# Side-chain replacements in a nanobody against a Sphingobium thioesterase domain-containing protein

The target was a thioesterase domain-containing protein from Sphingobium.

Target sequence: MSSNRSPDGLTMLARMADAAAARAAVHIARPVHLAACDRLDIRDIGEGVATLEIWPVRQDERAITLSVFATVHPAGGGARLAASGRFTFATSSHQTREYRP

Starting nanobody, numbered sequentially along the chain: QVQLQESGGGLVQAGGSLRLSCAASGRTSSIDNMGWFRQAPGKEREFVAAVDWRDGYTYNADSVKGRFTISRDNAKNTVSLQMNSLKPEDTAVYYCAAEADDDDGTAAYLYWGQGTQVTVSS

Predicted starting complex, target first:
Amino acid sequence: MSSNRSPDGLTMLARMADAAAARAAVHIARPVHLAACDRLDIRDIGEGVATLEIWPVRQDERAITLSVFATVHPAGGGARLAASGRFTFATSSHQTREYRP
Amino acid sequence: QVQLQESGGGLVQAGGSLRLSCAASGRTSSIDNMGWFRQAPGKEREFVAAVDWRDGYTYNADSVKGRFTISRDNAKNTVSLQMNSLKPEDTAVYYCAAEADDDDGTAAYLYWGQGTQVTVSS
Repeated sequence: MSSNRSPDGLTMLARMADAAAARAAVHIARPVHLAACDRLDIRDIGEGVATLEIWPVRQDERAITLSVFATVHPAGGGARLAASGRFTFATSSHQTREYRP
Repeated sequence: QVQLQESGGGLVQAGGSLRLSCAASGRTSSIDNMGWFRQAPGKEREFVAAVDWRDGYTYNADSVKGRFTISRDNAKNTVSLQMNSLKPEDTAVYYCAAEADDDDGTAAYLYWGQGTQVTVSS
């Protein structure tokens, strides 16, 4: 696994997940961890700063699901979707599905 | 691919009520969620409420919980926001928003209306 660089998409995913986690912690007011990510689409990220919009979709006592949209605003052009994903954060009492190598 | 049009904004006294509506047009079959954001002058745009288009699950921001009720009419592709017990801090431009497929149909995108002003006087 040497020399293989993570693409810009993986960096964007991490930024989206981090922003969503911070928002989830406000809503649940307890430590949370990323329990699931789905509906992930990563496109041509392009140059410049992406803005993130975070849309809470669903919440119960132990988990919150947030849609995150990363939009790039190029000079002189309209907004362009760079990435989107749906992230579920849960309190520490929850188990995620397991896979073993 | 989705166009959103808000209506129902206006001026109301504190403690009063107002009902916003938002109609979706275009490629509305891909709508997953519809809802409302708001932006007061000099502040970041903030989430208010949303409804899941498939099962009707609703989510309200804490600041409006118990006072605002979101509802949908899937036949008319319309979402409404009933705002009760309005406070001066509810003054903002209210934007309808929809989570739906992008132009290529391969990813979710967040579509925005043009906004409607709500002003709550004390």

All structures here were computed rather than measured, so every effect on binding is a prediction.

## D32W/Y57E

The first step replaced the binder's Asp32 in CDR1, which formed a salt bridge with target Arg39, and its Tyr57 in CDR2, which lay against target Arg58 and hydrogen-bonded to the Gln59 backbone. The pair was expected to hurt binding. Trp32 rested against the target's Arg39 and Arg86, but Glu57 found no stable partner, and binder Tyr59 lost its hydrogen bonds to target His27 and Gln59. Either replacement could have been responsible, and neither was kept.

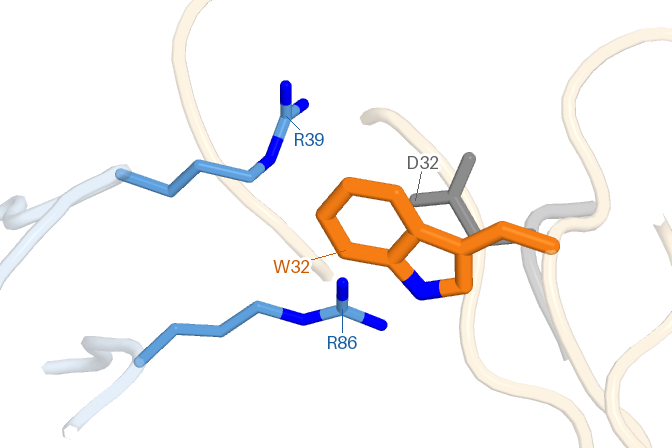
D32W beside target Arg39 and Arg86, with the old side chain in gray, the new one in orange and target residues in blue. Here and below, any dashes link polar atoms that lie close in one sampled model; the text goes by what most predictions agree on, which may be fewer bonds.

## L110K

Leu110 in the binder's CDR3 sat against target Glu53, Trp55 and Phe69. Lysine in its place was expected to hurt binding severely. The variant could not be placed reliably on the target. Despite the nearby glutamate, a charge was probably hard to accommodate beside the aromatic rings.

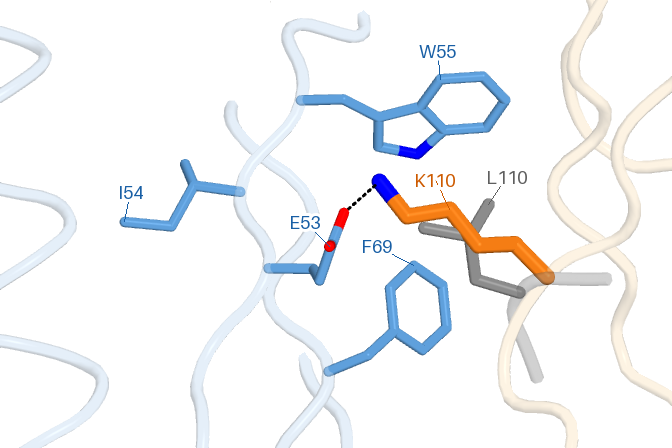
L110K with target Glu53, Ile54, Trp55 and Phe69.

## E99W

The binder's Glu99, also in CDR3, hydrogen-bonded to target Ser67, touched Phe69 and formed a salt bridge with Arg86. The prediction for tryptophan was that it would hurt badly. No dependable binding arrangement emerged, possibly because the indole was too bulky for this partly polar site.

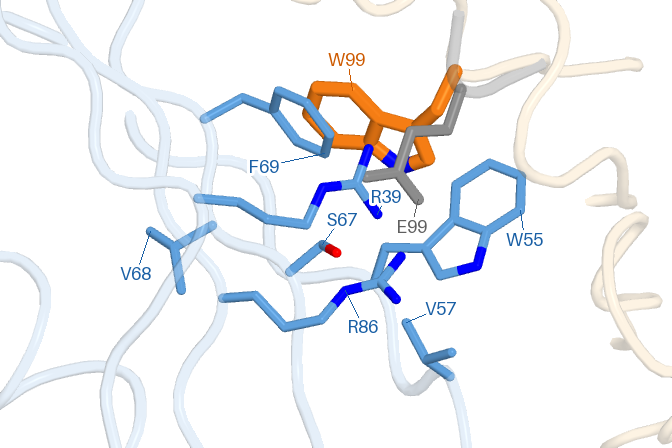
E99W, laid onto the earlier design's pose, among target Arg39, Trp55, Ser67, Phe69 and Arg86.

## D102N

Asp102 in the binder's CDR3 had no lasting contact with the target. Swapping it for asparagine was expected to make little difference. Asn102 only grazed target Arg43, suggesting that the charge here contributed little. The starting design remained the parent sequence.

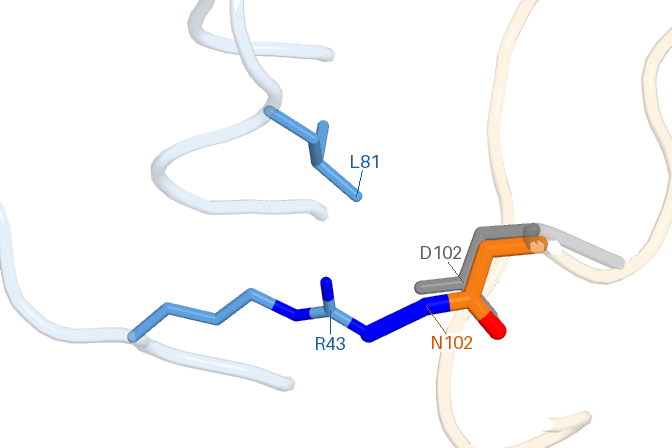
D102N near target Arg43 and Leu81.

## Y57I

This step changed binder Tyr57 alone, removing the ring that lay along target Arg58 and the hydroxyl that could bond to the Gln59 backbone. Isoleucine was expected to hurt. It made no stable contact, and the binder's Asp52 and Asp55 both lost their salt bridges to target Arg58. Contacts gained elsewhere, including a bridge from binder Asp32 to target Arg86, did not compensate. The tyrosine may have held Arg58 in place for the aspartates.

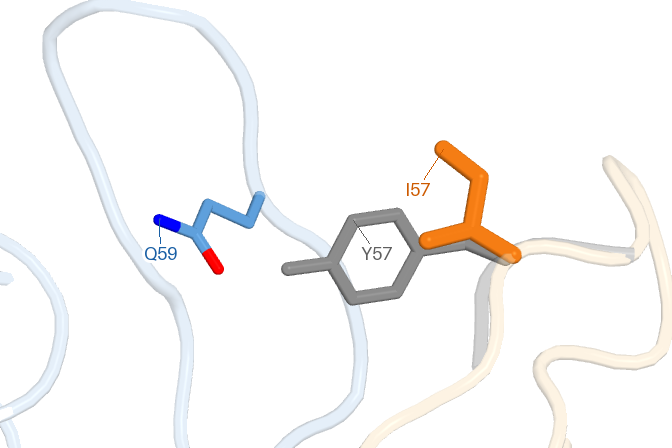
Y57I near target Gln59, with the old binder laid onto the new pose.

## Y57D

Aspartate was next substituted for binder Tyr57, the neighbor of target Arg58 and Gln59. It too was expected to hurt binding. Asp57 did not settle against the target, binder Asp55 lost its bridge to Arg58, and binder Tyr59 lost its hydrogen bonds. Since neither an acid nor an aliphatic group could stand in, tyrosine's reach and flat ring probably mattered.

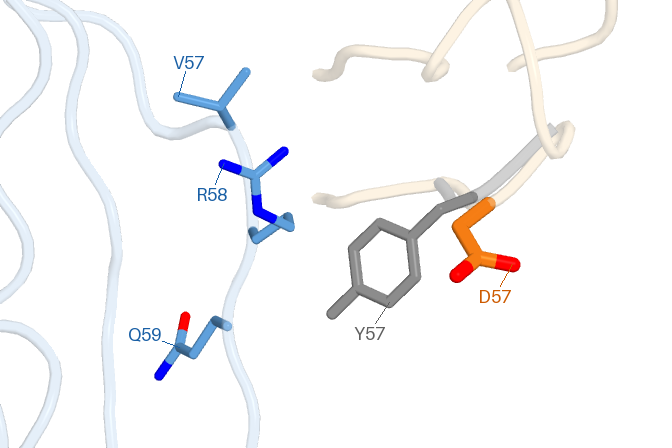
Y57D beside target Val57, Arg58 and Gln59.

## L110S

Serine replaced binder Leu110, which had spanned target Glu53, Trp55 and Phe69. The model indicated that this would hurt, though less than lysine had. Ser110 reached only Phe69, and was likely too small and polar to cover the patch. The parent sequence was still unchanged.

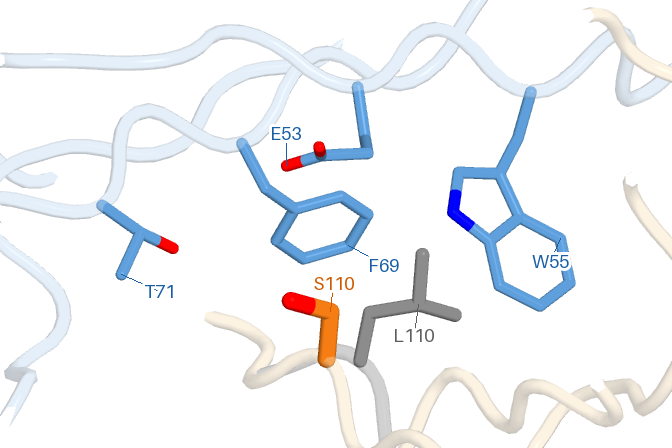
L110S with target Glu53, Trp55, Phe69 and Thr71.

## A108Y

The binder's Ala108 in CDR3 touched target Phe69 and made a backbone hydrogen bond to Ser84. Tyrosine here was expected to help, and the variant became the parent sequence. Tyr108 kept those contacts while lying against target Arg39 and Arg86 and hydrogen-bonding to both. Binder Asp32 switched its salt bridge from Arg39 to Arg86, and binder Phe47 and Glu99 came against target Trp55. The ring probably filled space that alanine had left open, with a hydroxyl suited to the arginines.

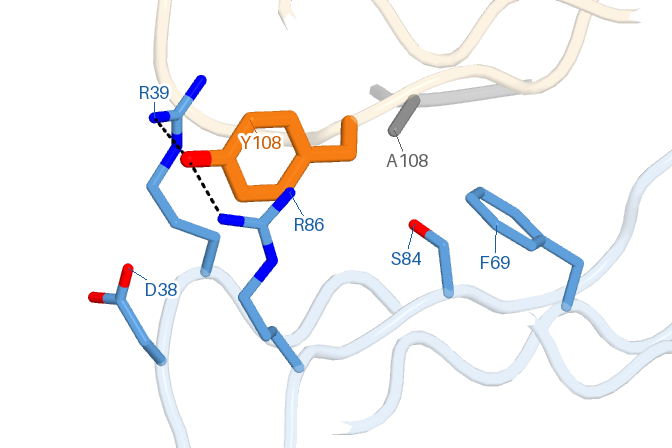
A108Y among target Asp38, Arg39, Phe69, Ser84 and Arg86.

## D55W

Asp55 in the binder's CDR2 formed a salt bridge with target Arg58. Putting tryptophan there was expected to hurt substantially. The new ring hardly reached Arg58, binder Asp52 lost its own bridge, and binder Tyr57 lost its hold on Arg58 and the Gln59 backbone. These CDR2 residues seemed to work as a unit, which lost charge or added bulk could disrupt.

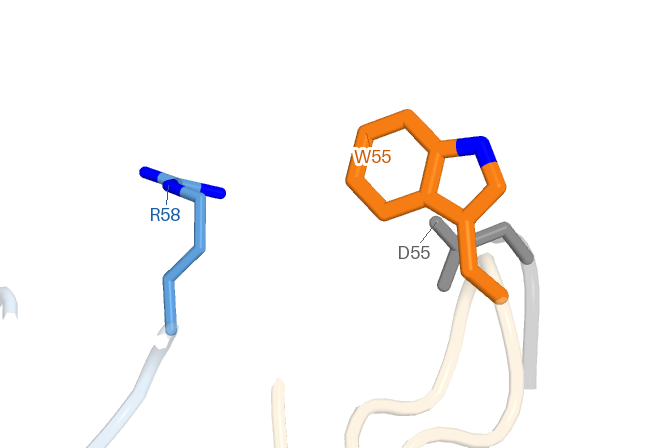
D55W beside target Arg58.

## Y59M

In the parent sequence, CDR2 residue Tyr59 hydrogen-bonded to target His27 and Gln59 and rested against Pro56 and Gln59. Methionine was expected to help and was carried forward. It gave up the hydrogen bonds but lay along target Pro56, Val57, Arg58 and Gln59. A flexible, nonpolar chain may have followed this strand more closely than a rigid ring could.

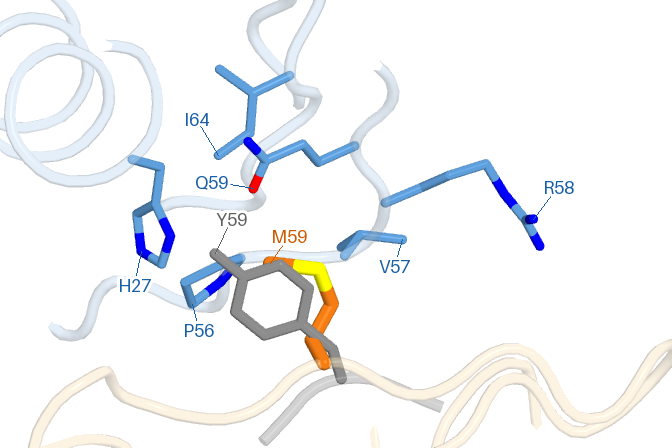
Y59M with target His27, Pro56, Val57, Arg58, Gln59 and Ile64.

## E99A/Y108Q

This step replaced binder Glu99, which contacted target Trp55, Ser67, Phe69 and Arg86, and binder Tyr108, which contacted target Arg39, Phe69, Ser84 and Arg86. Together the replacements were expected neither to help nor to hurt, and they were not kept.

Ala99 touched only Trp55, while Gln108 retained Arg39, Phe69 and the Ser84 backbone bond. Binder Asn33 gained a hydrogen bond to target Trp55, but the binder's Gly105 and Ala107 lost backbone bonds to Arg39, and its Arg54 approached the like-charged Arg39 and Arg86. The contacts did not explain why these losses cost so little.

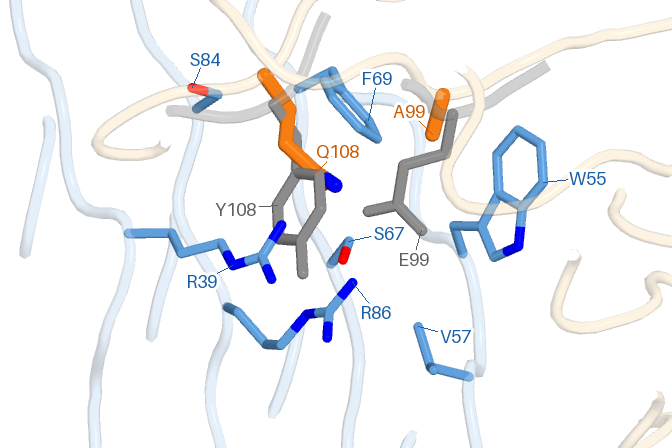
E99A/Y108Q with target Arg39, Trp55, Ser67, Phe69, Ser84 and Arg86.

## N33Q/E99Q

Glutamine replaced both Asn33 in the binder's CDR1, which touched target Trp55, and binder Glu99, with its links to target Ser67 and Arg86. The combination was expected to help, making it the new parent sequence. Gln33 hydrogen-bonded to Trp55 and extended to target Val57. Gln99 stayed against Trp55 and Phe69, kept the Ser67 bond and exchanged the Arg86 salt bridge for a hydrogen bond. Longer reach at 33 or a neutral group beside the aromatic rings could account for the gain.

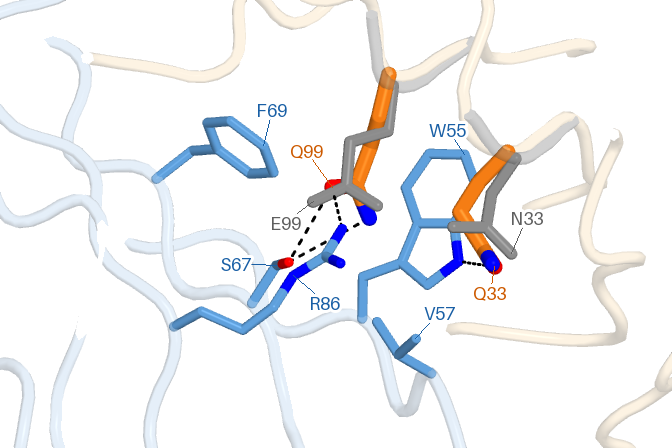
N33Q/E99Q with target Trp55, Val57, Ser67, Phe69 and Arg86.

## A97G/L110F

Both binder residues in this step, Ala97 and Leu110 of CDR3, touched target Trp55, and Leu110 also met Glu53 and Phe69. Replacing them was expected to hurt. Gly97 scarcely reached Trp55, and Phe110 contacted only Glu53 and Phe69. In the binder's framework, Trp112 moved from Glu53 to Trp55 and Arg45 lost its salt bridge to Glu53. Poorer coverage of Trp55 was a plausible cause, although the replacements could not be judged separately.

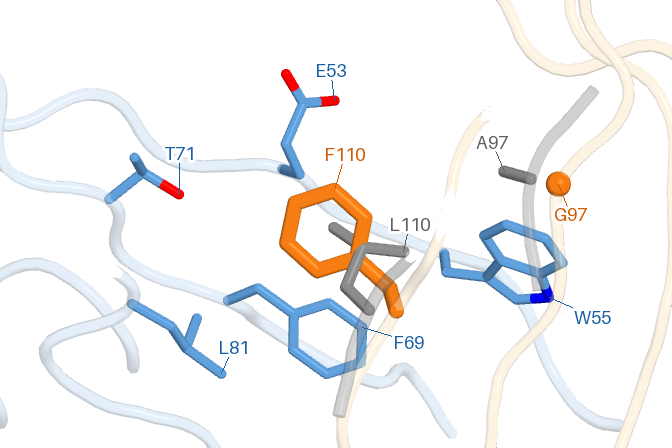
A97G/L110F with target Glu53, Trp55, Phe69, Thr71 and Leu81.

## Q33T

Binder Gln33 hydrogen-bonded to target Trp55 and lay against both Trp55 and Val57. Shortening it to threonine was expected to hurt binding. Thr33 still touched Trp55 but lost the hydrogen bond and the Val57 contact, supporting the idea that glutamine's length was useful.

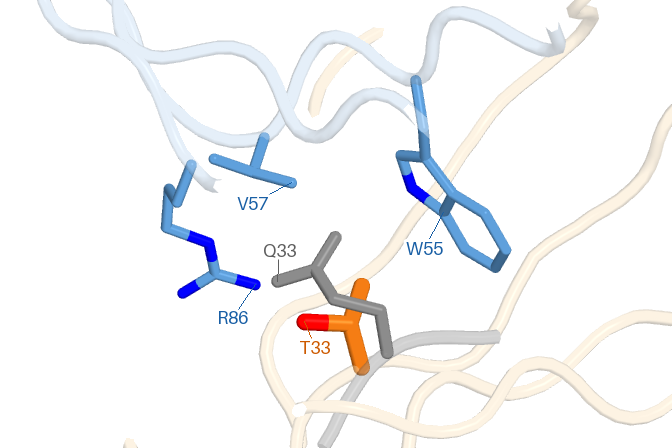
Q33T near target Trp55, Val57 and Arg86.

## Q33R/Y57I

Here binder Gln33, the partner of target Trp55 and Val57, changed along with binder Tyr57, the partner of target Arg58 and Gln59. This pairing was expected to hurt a great deal. Arg33 touched Trp55 and Val57 without the hydrogen bond and brought positive charge close to target Arg86, while Ile57 again found no partner. The binder also lost the bonds from Asp32 to Arg86, Asp52 to Arg58 and Gln99 to Ser67. Y57I alone had been less damaging in an earlier parent sequence, so repulsion from Arg33 may have added to the harm.

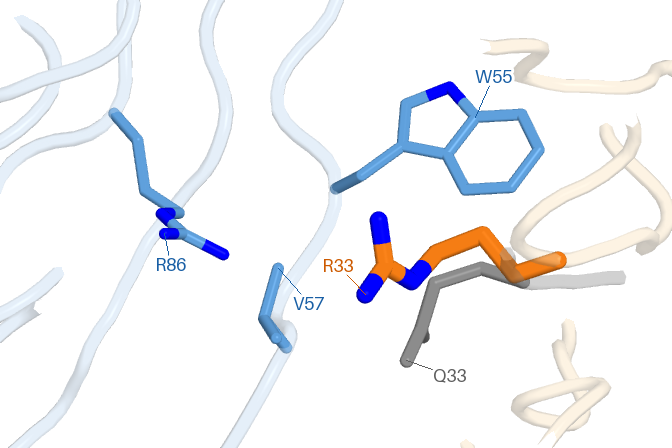
Q33R near target Trp55, Val57 and Arg86.

## A98V

Ala98 in the binder's CDR3 only brushed target Trp55. With valine, expected binding stayed about the same. The contact remained marginal, suggesting that the extra carbons added little to the interface, and alanine was retained.

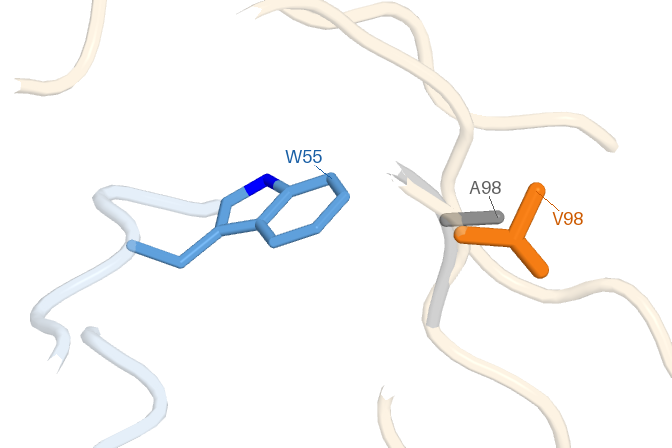
A98V near target Trp55.

## A97L

Binder Ala97, which sat directly against target Trp55, was enlarged to leucine. No appreciable change was expected. Leu97 touched the same ring and gained no other partner, so the position apparently tolerated more bulk without rewarding it. The replacement was not adopted.

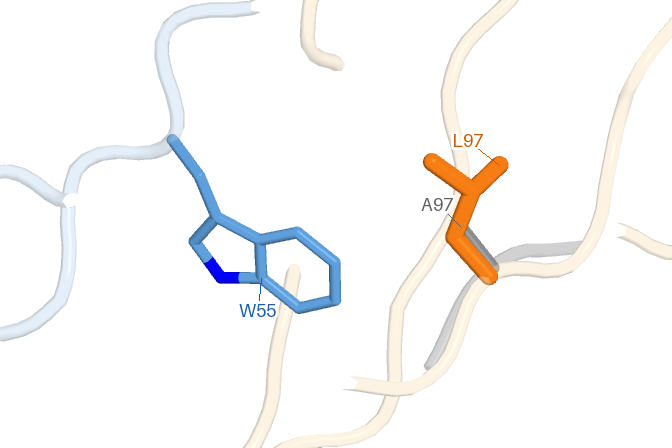
A97L beside target Trp55.

## D32E

Glutamate replaced binder Asp32, which formed a salt bridge with target Arg86. The effect was expected to be neutral. Glu32 made the same bridge, so either acid seemed able to reach the flexible arginine, and the parent sequence kept aspartate.

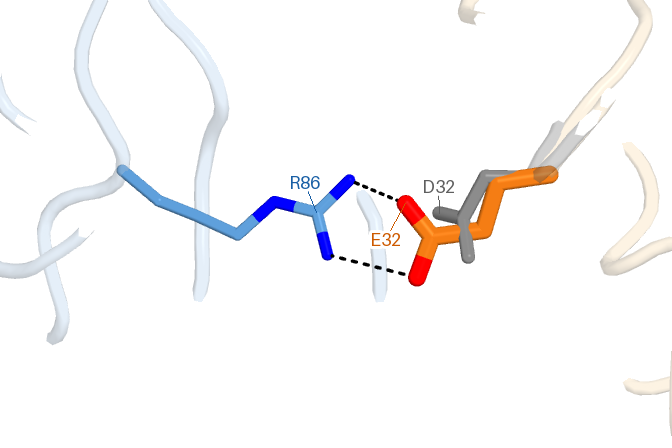
D32E beside target Arg86.

## The design with N33Q/Y59M/E99Q/A108Y

The best design combined A108Y, Y59M and N33Q/E99Q. It was predicted to bind far better than the starting nanobody, and its interface was modeled with confidence.

Final sequence: QVQLQESGGGLVQAGGSLRLSCAASGRTSSIDQMGWFRQAPGKEREFVAAVDWRDGYTMNADSVKGRFTISRDNAKNTVSLQMNSLKPEDTAVYYCAAQADDDDGTAYYLYWGQGTQVTVSS

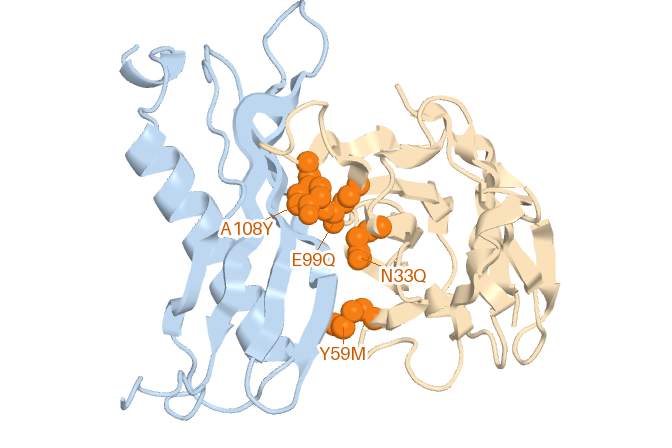
The whole final complex, with the target in pale blue, the binder in pale orange and side chains that differ from the start as orange spheres.

## What the predictions favored against this target

Target Trp55 and Phe69 formed the center of the interface, and the predictions favored uncharged side chains around them. Binder Phe37, Phe47, Ala50 and Ala97 enclosed Trp55, while Leu110 spanned both rings and outperformed serine and lysine. Glutamine at binder positions 33 and 99 combined close contact with hydrogen bonds, although Gln99 was never tested alone.

Target Arg58 was best served by the binder's Asp52, Asp55 and Tyr57 together, with flexible Met59 along the same target strand. At target Arg39 and Arg86, tyrosine was favored over alanine at binder position 108, though glutamine was tolerated alongside Ala99. Binder Asp101 paired with Arg39, and either acid at 32 paired with Arg86. At the edge, binder Arg45 and Trp112 met target Glu53.

The predictions argued against tryptophan at binder positions 55 and 99, lysine or serine at 110, isoleucine or aspartate at 57, threonine at 33 and, less certainly, positive charge near target Arg86. The modest changes tried singly at binder positions 32, 97, 98 and 102 offered no predicted gain.